# Reshaping a nanobody against a CBS domain protein

A valine on a surface loop lay at the centre of this site, meeting the nanobody with both its side chain and its backbone. It belonged to the target, a CBS domain-containing protein from Bacteroidota.

Target sequence: MNFTPKRVLENPHDVKPYPSVEQYMTKQLIVFTPEQNIEEAMEVLVEKKISGAPVVNEDGDLVGMLSEKDCLHVILESRYLNYPASQGKVRDYMTKAVSSISSDKDVVEVAMLFENSSFRRYPITKNGKLIGQVSRRDILRAAVDLSSTTW

Starting nanobody: QVQLQQSGGGLVQAGGSLRLSCAASGRTSDIYAVGWFRQAPGKEREFVGGIFWSDGSTTYADSVRGRFTISRDDAKATVYLQMNSLKPEDTAVYYCATTSFDSRNLGGIPYGIWGQGTQVTVSS

This is the structural model for those sequences.
């Protein structure tokens, strides 16, 4: 779906602030830890049928993402280098450059970010701490709610 | 939001038993797991064990395995820590905490909501 904000808000000075992404994000989300065994993490991705999940440390910092793509490197290293994957940790394979959204963004700002990217989900952070995630579907729900309340 | 109220604790002689309680109220649908932690004076907080909210399965730190048991009363939304064969080194303030994060590593993830803490003192 091509979500395009309406070109003209009917009266910007009368429009209430848009809801925070925090209001629509998912708080129960699958996470990994940096010290976690990589094979266990791969099993979770398969069992839960997800393409990836954020990596969070004990202090709550978002430190990475682990994806199915990252896990292919585990398989290749195990087979190619005859290196047992059972000793590897999530931090050894995770992507450290994480695209996340600050919790102070409103749902319209997040919609624009989704329009400009191929990502289906973003982790939501507050002062670097992981607090949830948001999907395109979450933003669609917000858009429907806004249409209902502006009547 | 979730609120946690702890009870139990106190002074006990080595070899004795205590049961701690952690009653959850409010938005308990946000709970994925409850963890028990402890902190002795001058030491880092450590994970004791945890219970997964959905199926009641448990996990324990090696230092307490076999001596401590975590259980849940679904009707009261209350988690218990049964501590048996207590040792002086178990002396600490004990905390329960909740997390919304789905993880197999309950000891290594952040916890968002914490109980007020309960002192446990084990005399020799």
């Amino acid at each position: 779906m091509n979500f395009t904000p309406k070109r003209v808000l009917e009266n910007p000075h009368d429009v209430k602030p848009y809801p925070s992404v925090e209001q629509y994000m998912t708080k129960q989300l699958i996470v990994f830890t940096p010290e976690q065994n990589i094979e266990e993490a791969m099993e979770v991705l398969v069992e839960k049928k997800i393409s990836g999940a954020p990596v969070v440390n004990e202090d709550g910092d978002l430190v990475g993402m682990l994806s199915e793509k990252d896990c292919l490197h585990v398989i290749l290293e195990s087979r190619y280098l005859n290196y047992p994957a059972s000793q590897g940790k999530v931090r050894d394979y995770m992507t450290k450059a994480v695209s996340s959204i600050s919790s102070d963004k409103d749902v319209v700002e997040v919609a624009m970010l989704f329009e400009n990217s191929s990502f289906r989900r973003y982790p939501i952070t507050k002062n670097g701490k992981l607090i949830g995630q948001v999907s395109r579907r979450d933003i669609l729900r917000a858009a429907v709610d806004l249409s209902s309340t502006t009547w | 939001q979730v609120q946690l109220q702890q009870s139990g604790g106190g002074l006990v002689q080595a070899g004795g038993s205590l049961r701690l309680s952690c009653a959850a109220s409010g938005r308990t649908s946000d709970i994925y797991a409850v963890g028990w932690f402890r902190q002795a004076p001058g030491k880092e907080r450590e994970f004791v064990g945890g219970i997964f909210w959905s199926d009641g399965s448990t996990t324990y730190a090696d230092s307490v395995r076999g001596r401590f048991t975590i259980s849940r009363d679904d009707a009261k939304a209350t988690v218990y820590l049964q501590m048996n064969s207590l040792k002086p080194e178990d002396t600490a303030v004990y905390y329960c905490a909740t997390t919304s994060f789905d993880s197999r590593n309950l000891g290594g993830i952040p916890y968002g909501i914490w109980g007020q803490g309960t002192q446990v003192t084990v005399s020799s």

The structures were computed rather than measured, as was every verdict on whether binding rose, fell or held. Numbering runs sequentially along each chain, without an antibody scheme.

Initially, the binder's CDR3 ran alongside target Leu29 to Val31, while CDR1 met target Lys27 and Gln28. Each variant was compared with the parent sequence, the best design up to that point.

## 1. Position 102

Tryptophan in place of Asp102 was expected to strengthen the complex. The aspartate had formed a salt bridge with target Lys48. Tryptophan kept the backbone hydrogen bonds to target Leu29 and Val31 and the contact with Ile30, and also lay against Val44 and Lys48. Covering this largely nonpolar surface probably outweighed the lost charge pair. This variant became the parent sequence.

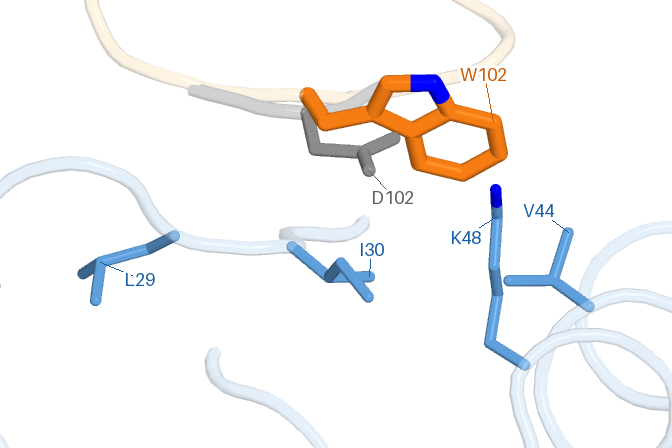
Tryptophan (orange, new) in place of Asp102 (gray, old), with target Leu29, Ile30, Val44 and Lys48 (blue). Each close-up shows one of several predicted models, with close polar atoms joined by dashes; the text counts only contacts that most of the models share.

## 2. Positions 105 and 110

Tyrosine in place of Asn105 and histidine in place of Pro110, set against the parent sequence, gave far weaker predicted binding. Asn105 had hydrogen-bonded to target Thr33, and Pro110 had rested on target Val56 and Gly60. The variant could not be placed reliably, leaving the cause unresolved, and was dropped.

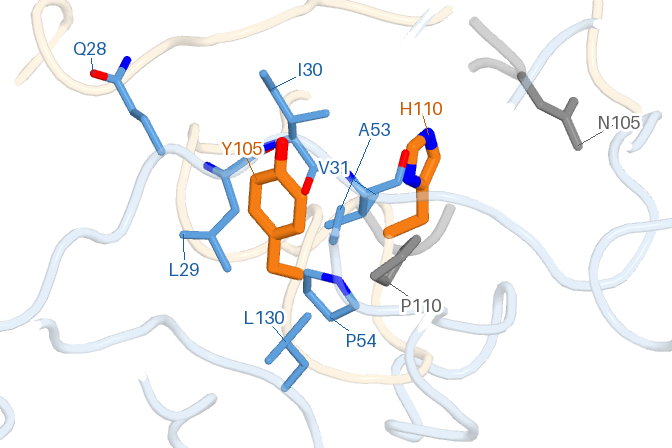
Histidine at 110 and tyrosine at 105, overlaid on the parent pose, with target Leu29, Ile30, Val31 and Leu130.

## 3. Positions 104 and 108

Versus the parent sequence, proline in place of Arg104 with valine in place of Gly108 was predicted to bind far worse. Proline gave up the arginine's salt bridges to target Glu43 and Glu47. Valine touched target Thr33 and Glu58 but lacked the glycine's backbone bond to Glu58, and binder Asn105 left Thr33. Lost charge pairing or a stiffened loop could have been responsible. Neither swap was kept.

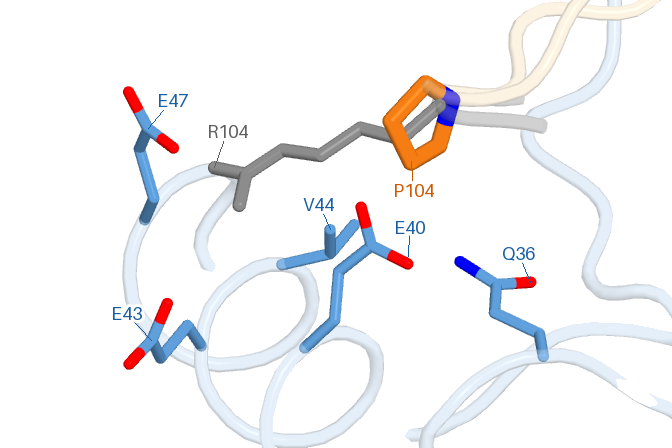
Proline in place of Arg104, with target Glu40, Glu43, Val44 and Glu47.

## 4. Position 100

With proline in place of Ser100, predicted recognition of the target was essentially intact. The serine's hydrogen bond to the backbone of target Lys27 disappeared, as did its contact with Gln28, but the backbone bond to Leu29 survived. The hydroxyl therefore seemed dispensable. The parent sequence stood.

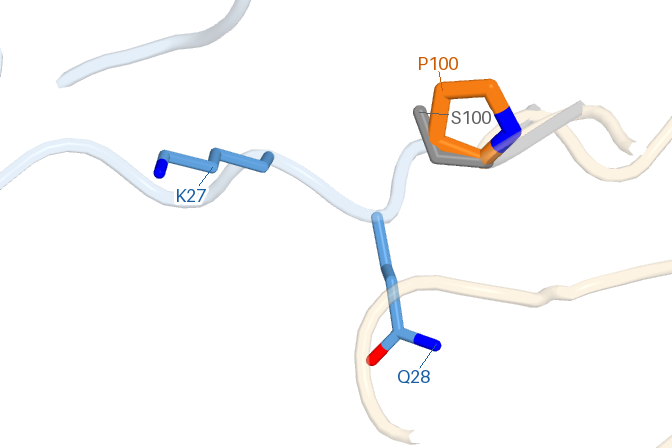
Proline in place of Ser100, with target Lys27 and Gln28.

## 5. Position 101

With valine in place of Phe101, the binder was expected to hold the target far less tightly. The ring had nestled among target Leu29, Val31, Val56 and Leu130, whereas valine reached only Val31. Hydrogen bonds from binder Ile31 and Ser100 also vanished. The smaller side chain apparently left a hydrophobic pocket underfilled and loosened its surroundings, so phenylalanine stayed.

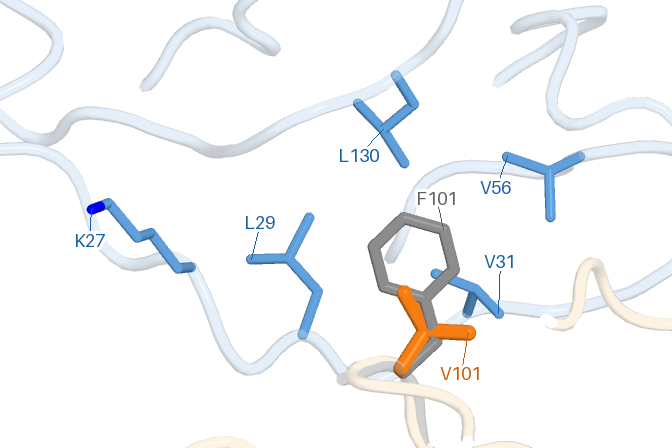
Valine in place of Phe101, with target Leu29, Val31, Val56 and Leu130.

## 6. Positions 32 and 109

Asparagine in place of Tyr32 and valine in place of Ile109 were together expected to strengthen the complex. Tyrosine had leaned on target Gln28, which asparagine only grazed. Position 109 remained marginal, near target Val31, Thr33 and Glu58, and binder Arg104 lost contact with target Val44. These contacts did not explain the gain. Both swaps entered the parent sequence.

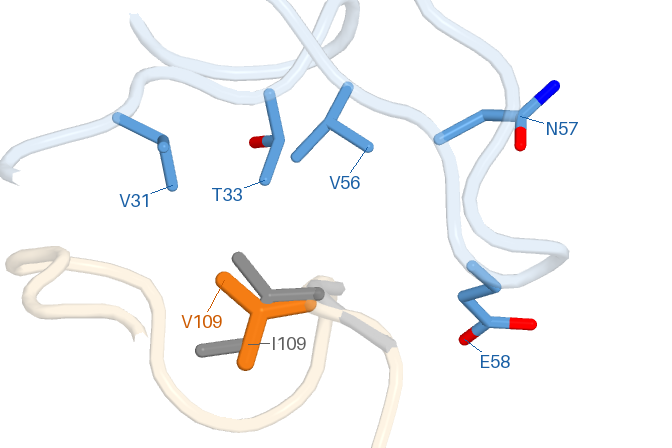
Valine in place of Ile109, with target Val31, Thr33, Val56 and Glu58.

## 7. Positions 29 and 108

Isoleucine in place of Ser29 with serine in place of Gly108 came out far weaker than the parent sequence in predicted binding. Position 29 kept its backbone bond to target Gln28, and Ser108 settled against target Thr33, which glycine had only brushed. No lost contact accounted for the result, though the loop may have needed glycine's flexibility. Both swaps were discarded.

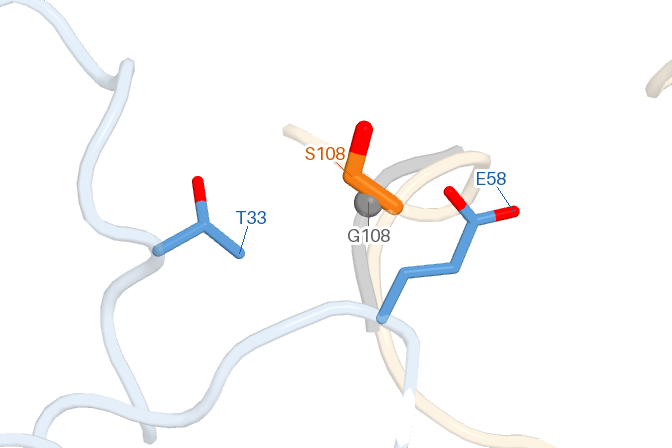
Serine in place of Gly108, with target Thr33 and Glu58.

## 8. Positions 101 and 107

Relative to the parent sequence, lysine in place of both Phe101 and Gly107 was predicted to bind far worse. No dependable pose emerged. Gly107 had merely skirted target Glu58, while Phe101 had filled the hydrophobic pocket. Burying a charge there was the likelier problem, although the swaps were not separated. Neither was retained.

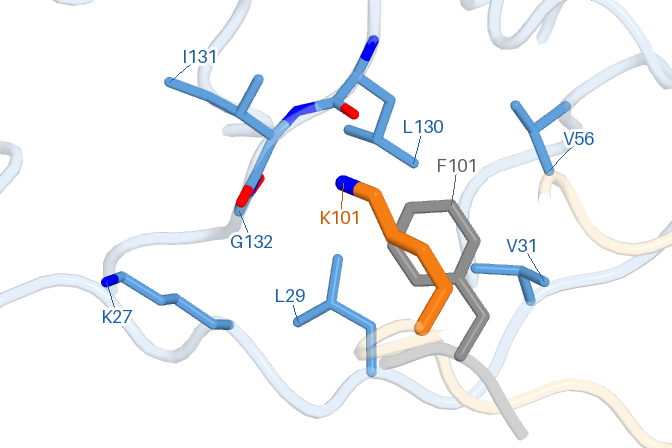
Lysine in place of Phe101, overlaid on the parent pose, with target Leu29, Val31, Val56 and Leu130.

## 9. Positions 29 and 101

In the variant with arginine in place of Ser29 and tryptophan in place of Phe101, predicted recognition was far poorer. Its position on the target was uncertain. Tryptophan may have been too bulky for the pocket, or arginine unwelcome near target Gln28 and the positive Lys27. The parent sequence was unchanged.

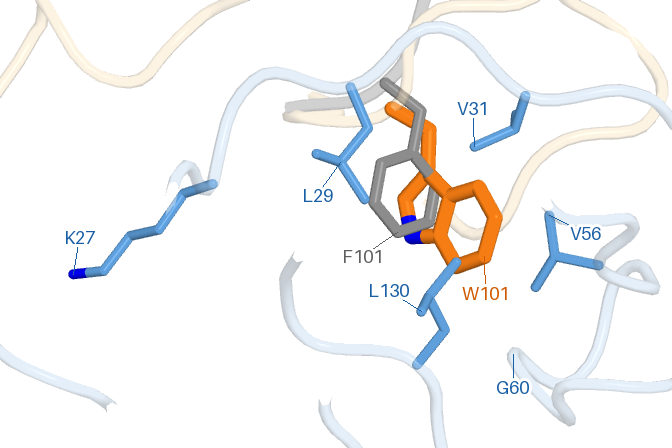
Tryptophan in place of Phe101, overlaid on the parent pose, with target Leu29, Val31, Val56 and Leu130.

## 10. Positions 100 and 101

After glutamate in place of Ser100 and arginine in place of Phe101, the binder was expected to attach far less tightly. Again, no trustworthy pose was found. Serine had already proved replaceable, so suspicion fell mainly on arginine in the nonpolar pocket, without clearing glutamate. The pair was dropped.

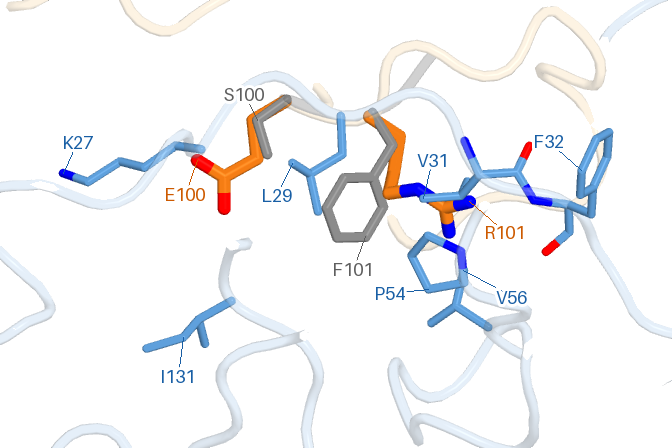
Arginine at 101 and glutamate at 100, overlaid on the parent pose, with target Lys27, Leu29, Val31 and Val56.

## 11. Positions 102 and 110

Tyrosine in place of Trp102 and glycine in place of Pro110 were expected to weaken the complex greatly. Tyrosine preserved the backbone bonds and the contacts with target Ile30 and Lys48 but missed Val44. Glycine largely gave up proline's hold on target Val56 and Gly60. Binder Arg104 and Val109 picked up target Val44 and Val56, respectively, apparently without making up for the smaller side chains. Neither swap survived.

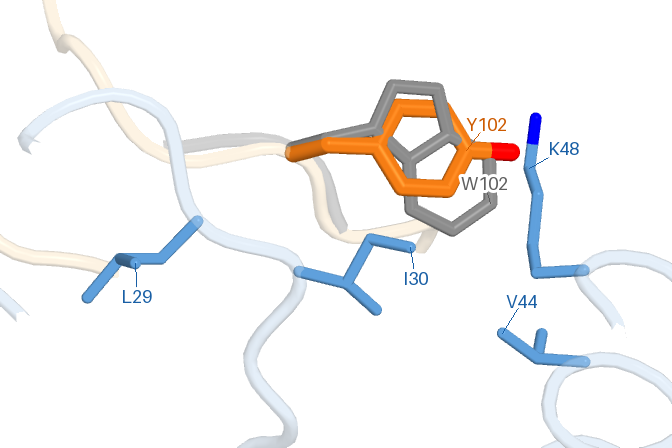
Tyrosine in place of Trp102, with target Leu29, Ile30, Val44 and Lys48.

## 12. Positions 101 and 108

Tryptophan in place of Phe101 with serine in place of Gly108 was far weaker than the parent sequence in computed binding. The variant lacked a credible pose. Ser108 had allowed one in variant 7, whereas neither Trp101 variant did, which suggested that the larger ring crowded the pocket. The parent sequence stood.

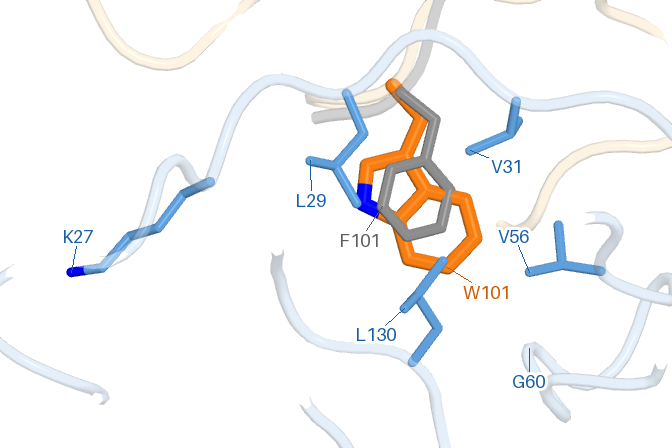
Tryptophan in place of Phe101, with target Leu29, Val31, Val56 and Leu130.

## 13. Positions 31 and 103

Compared with the parent sequence, lysine in place of Ile31 with asparagine in place of Ser103 was predicted to bind far worse. Binder position 31 kept its backbone bond to target Gln28. Asn103 retained the serine's hydrogen bond to the backbone of target Val31, and traded packing there for a bond to Gln36. Binder Asn105 lost its bond to target Thr33. These exchanges did not clearly explain so large a fall, and the pair was set aside.

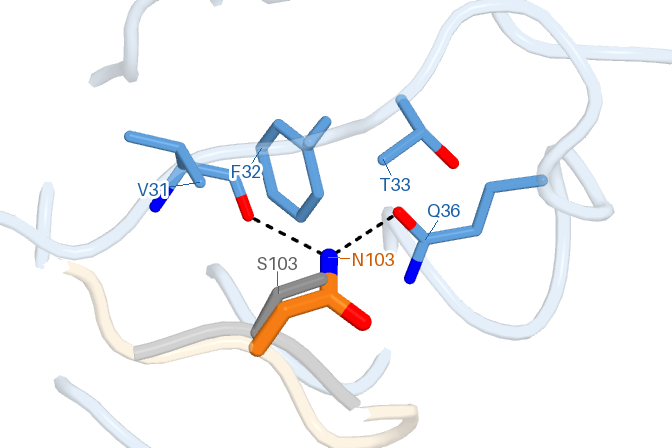
Asparagine in place of Ser103, with target Val31, Thr33 and Gln36.

## 14. Position 100

With tyrosine in place of Ser100, modelled recognition remained about the same. The ring lay against target Lys27, and the serine's hydrogen bonds to target Lys27 and Leu29 were gone. The new packing may have offset their loss, and as with proline, the position looked tolerant. Serine was kept.

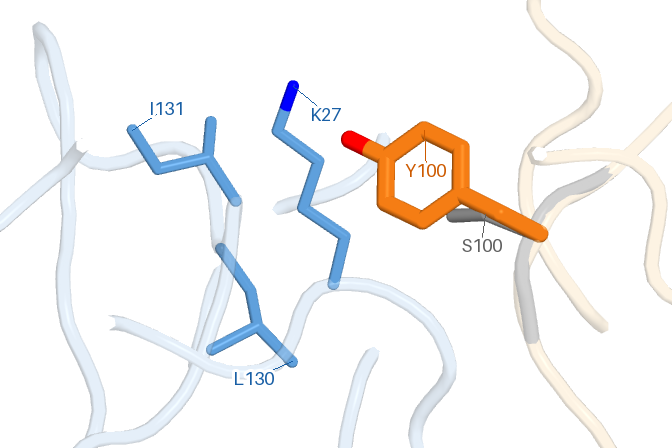
Tyrosine in place of Ser100, with target Lys27, Leu130 and Ile131.

## 15. Positions 104 and 107

Given glycine in place of Arg104 and tyrosine in place of Gly107, the binder was expected to grip far less tightly. Neither new residue made lasting contact with the target. The arginine's links to target Glu40, Glu43 and Glu47 disappeared, along with hydrogen bonds from binder Ser103 and Asn105. As in variant 3, the acidic helix lost its positive partner, a plausible cause that was never tested alone. Both swaps were rejected.

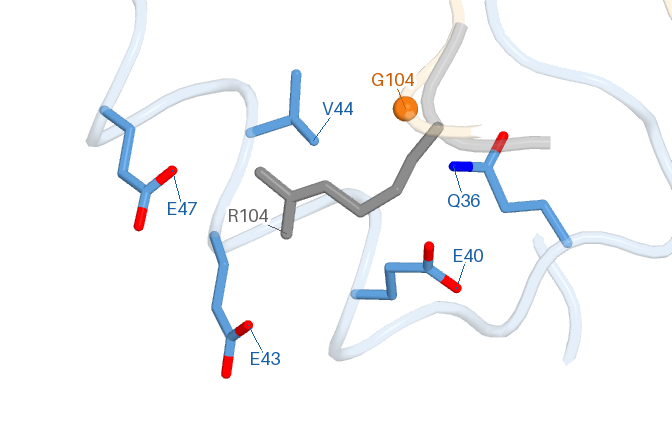
Glycine in place of Arg104, with target Glu40, Glu43, Val44 and Glu47.

## 16. Positions 103 and 110

Asparagine in place of Ser103 and tyrosine in place of Pro110 were expected to strengthen the complex. Asn103 again bonded to target Gln36 and the Val31 backbone, while binder Asn105 lost its bond to target Thr33. Tyrosine lay over target Asp59 and Gly60, where proline had covered Val56 and Gly60. Either swap could have supplied the gain, and the result pointed to Lys31 as the likelier liability in variant 13. Both joined the parent sequence.

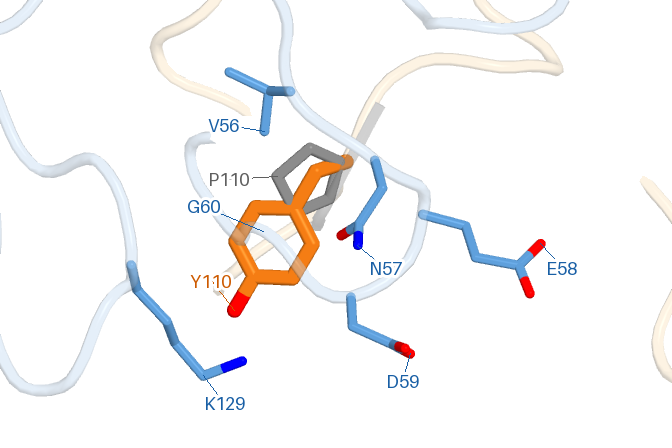
Tyrosine in place of Pro110, with target Val56, Glu58, Asp59 and Gly60.

## 17. Position 108

Glutamate in place of Gly108, against the parent sequence, gave far weaker predicted binding. Glycine had just grazed target Thr33, and glutamate found no stable partner. Binder Tyr110 shifted from target Asp59 and Gly60 to Thr33, and binder Arg104 stopped packing against target Glu40. Repulsion from the acidic target loop was possible, but valine and serine here had also accompanied large losses, suggesting that any side chain disturbed CDR3. Glycine stayed.

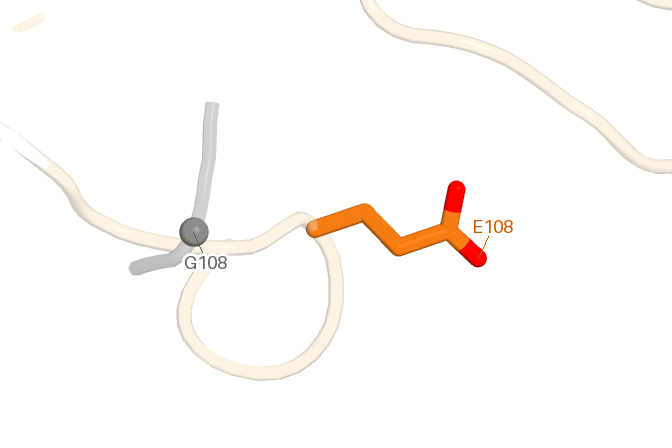
Glutamate in place of Gly108, with the old binder overlaid on the new pose and no target residue near enough to draw.

## What the predictions favor

The best design came from variant 16 and carried Asn32, Trp102, Asn103, Val109 and Tyr110. Its predicted binding was far better than the starting nanobody's, and its interface was modelled with confidence.

Final nanobody: QVQLQQSGGGLVQAGGSLRLSCAASGRTSDINAVGWFRQAPGKEREFVGGIFWSDGSTTYADSVRGRFTISRDDAKATVYLQMNSLKPEDTAVYYCATTSFWNRNLGGVYYGIWGQGTQVTVSS

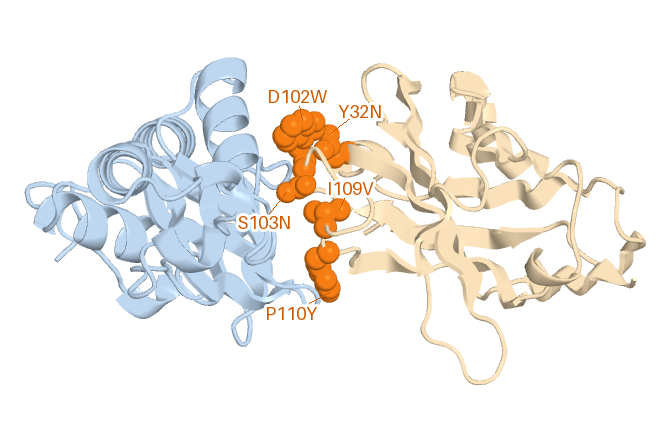
The final complex, with the target in pale blue, the binder in pale orange and the side chains changed from the start as orange spheres.

The predictions favored a CDR3 whose backbone paired with target Leu29 and Val31, flanked by well-fitted aromatic side chains. The pocket of target Leu29, Val31, Val56 and Leu130 suited phenylalanine at binder position 101, and the surface of target Ile30, Val44 and Lys48 suited tryptophan at 102.

With support only from paired swaps, they also favored arginine at 104 facing target Glu43 and Glu47, and asparagine at 103, reaching target Gln36, together with tyrosine at 110 over target Asp59 and Gly60. Binder position 100 tolerated quite different uncharged side chains.

The changes to avoid were a smaller side chain at binder position 101 and glutamate at 108. Less directly, the predictions argued against bulkier or charged residues at 101, any other side chain at 108, losing the arginine at 104, and lysine at 31.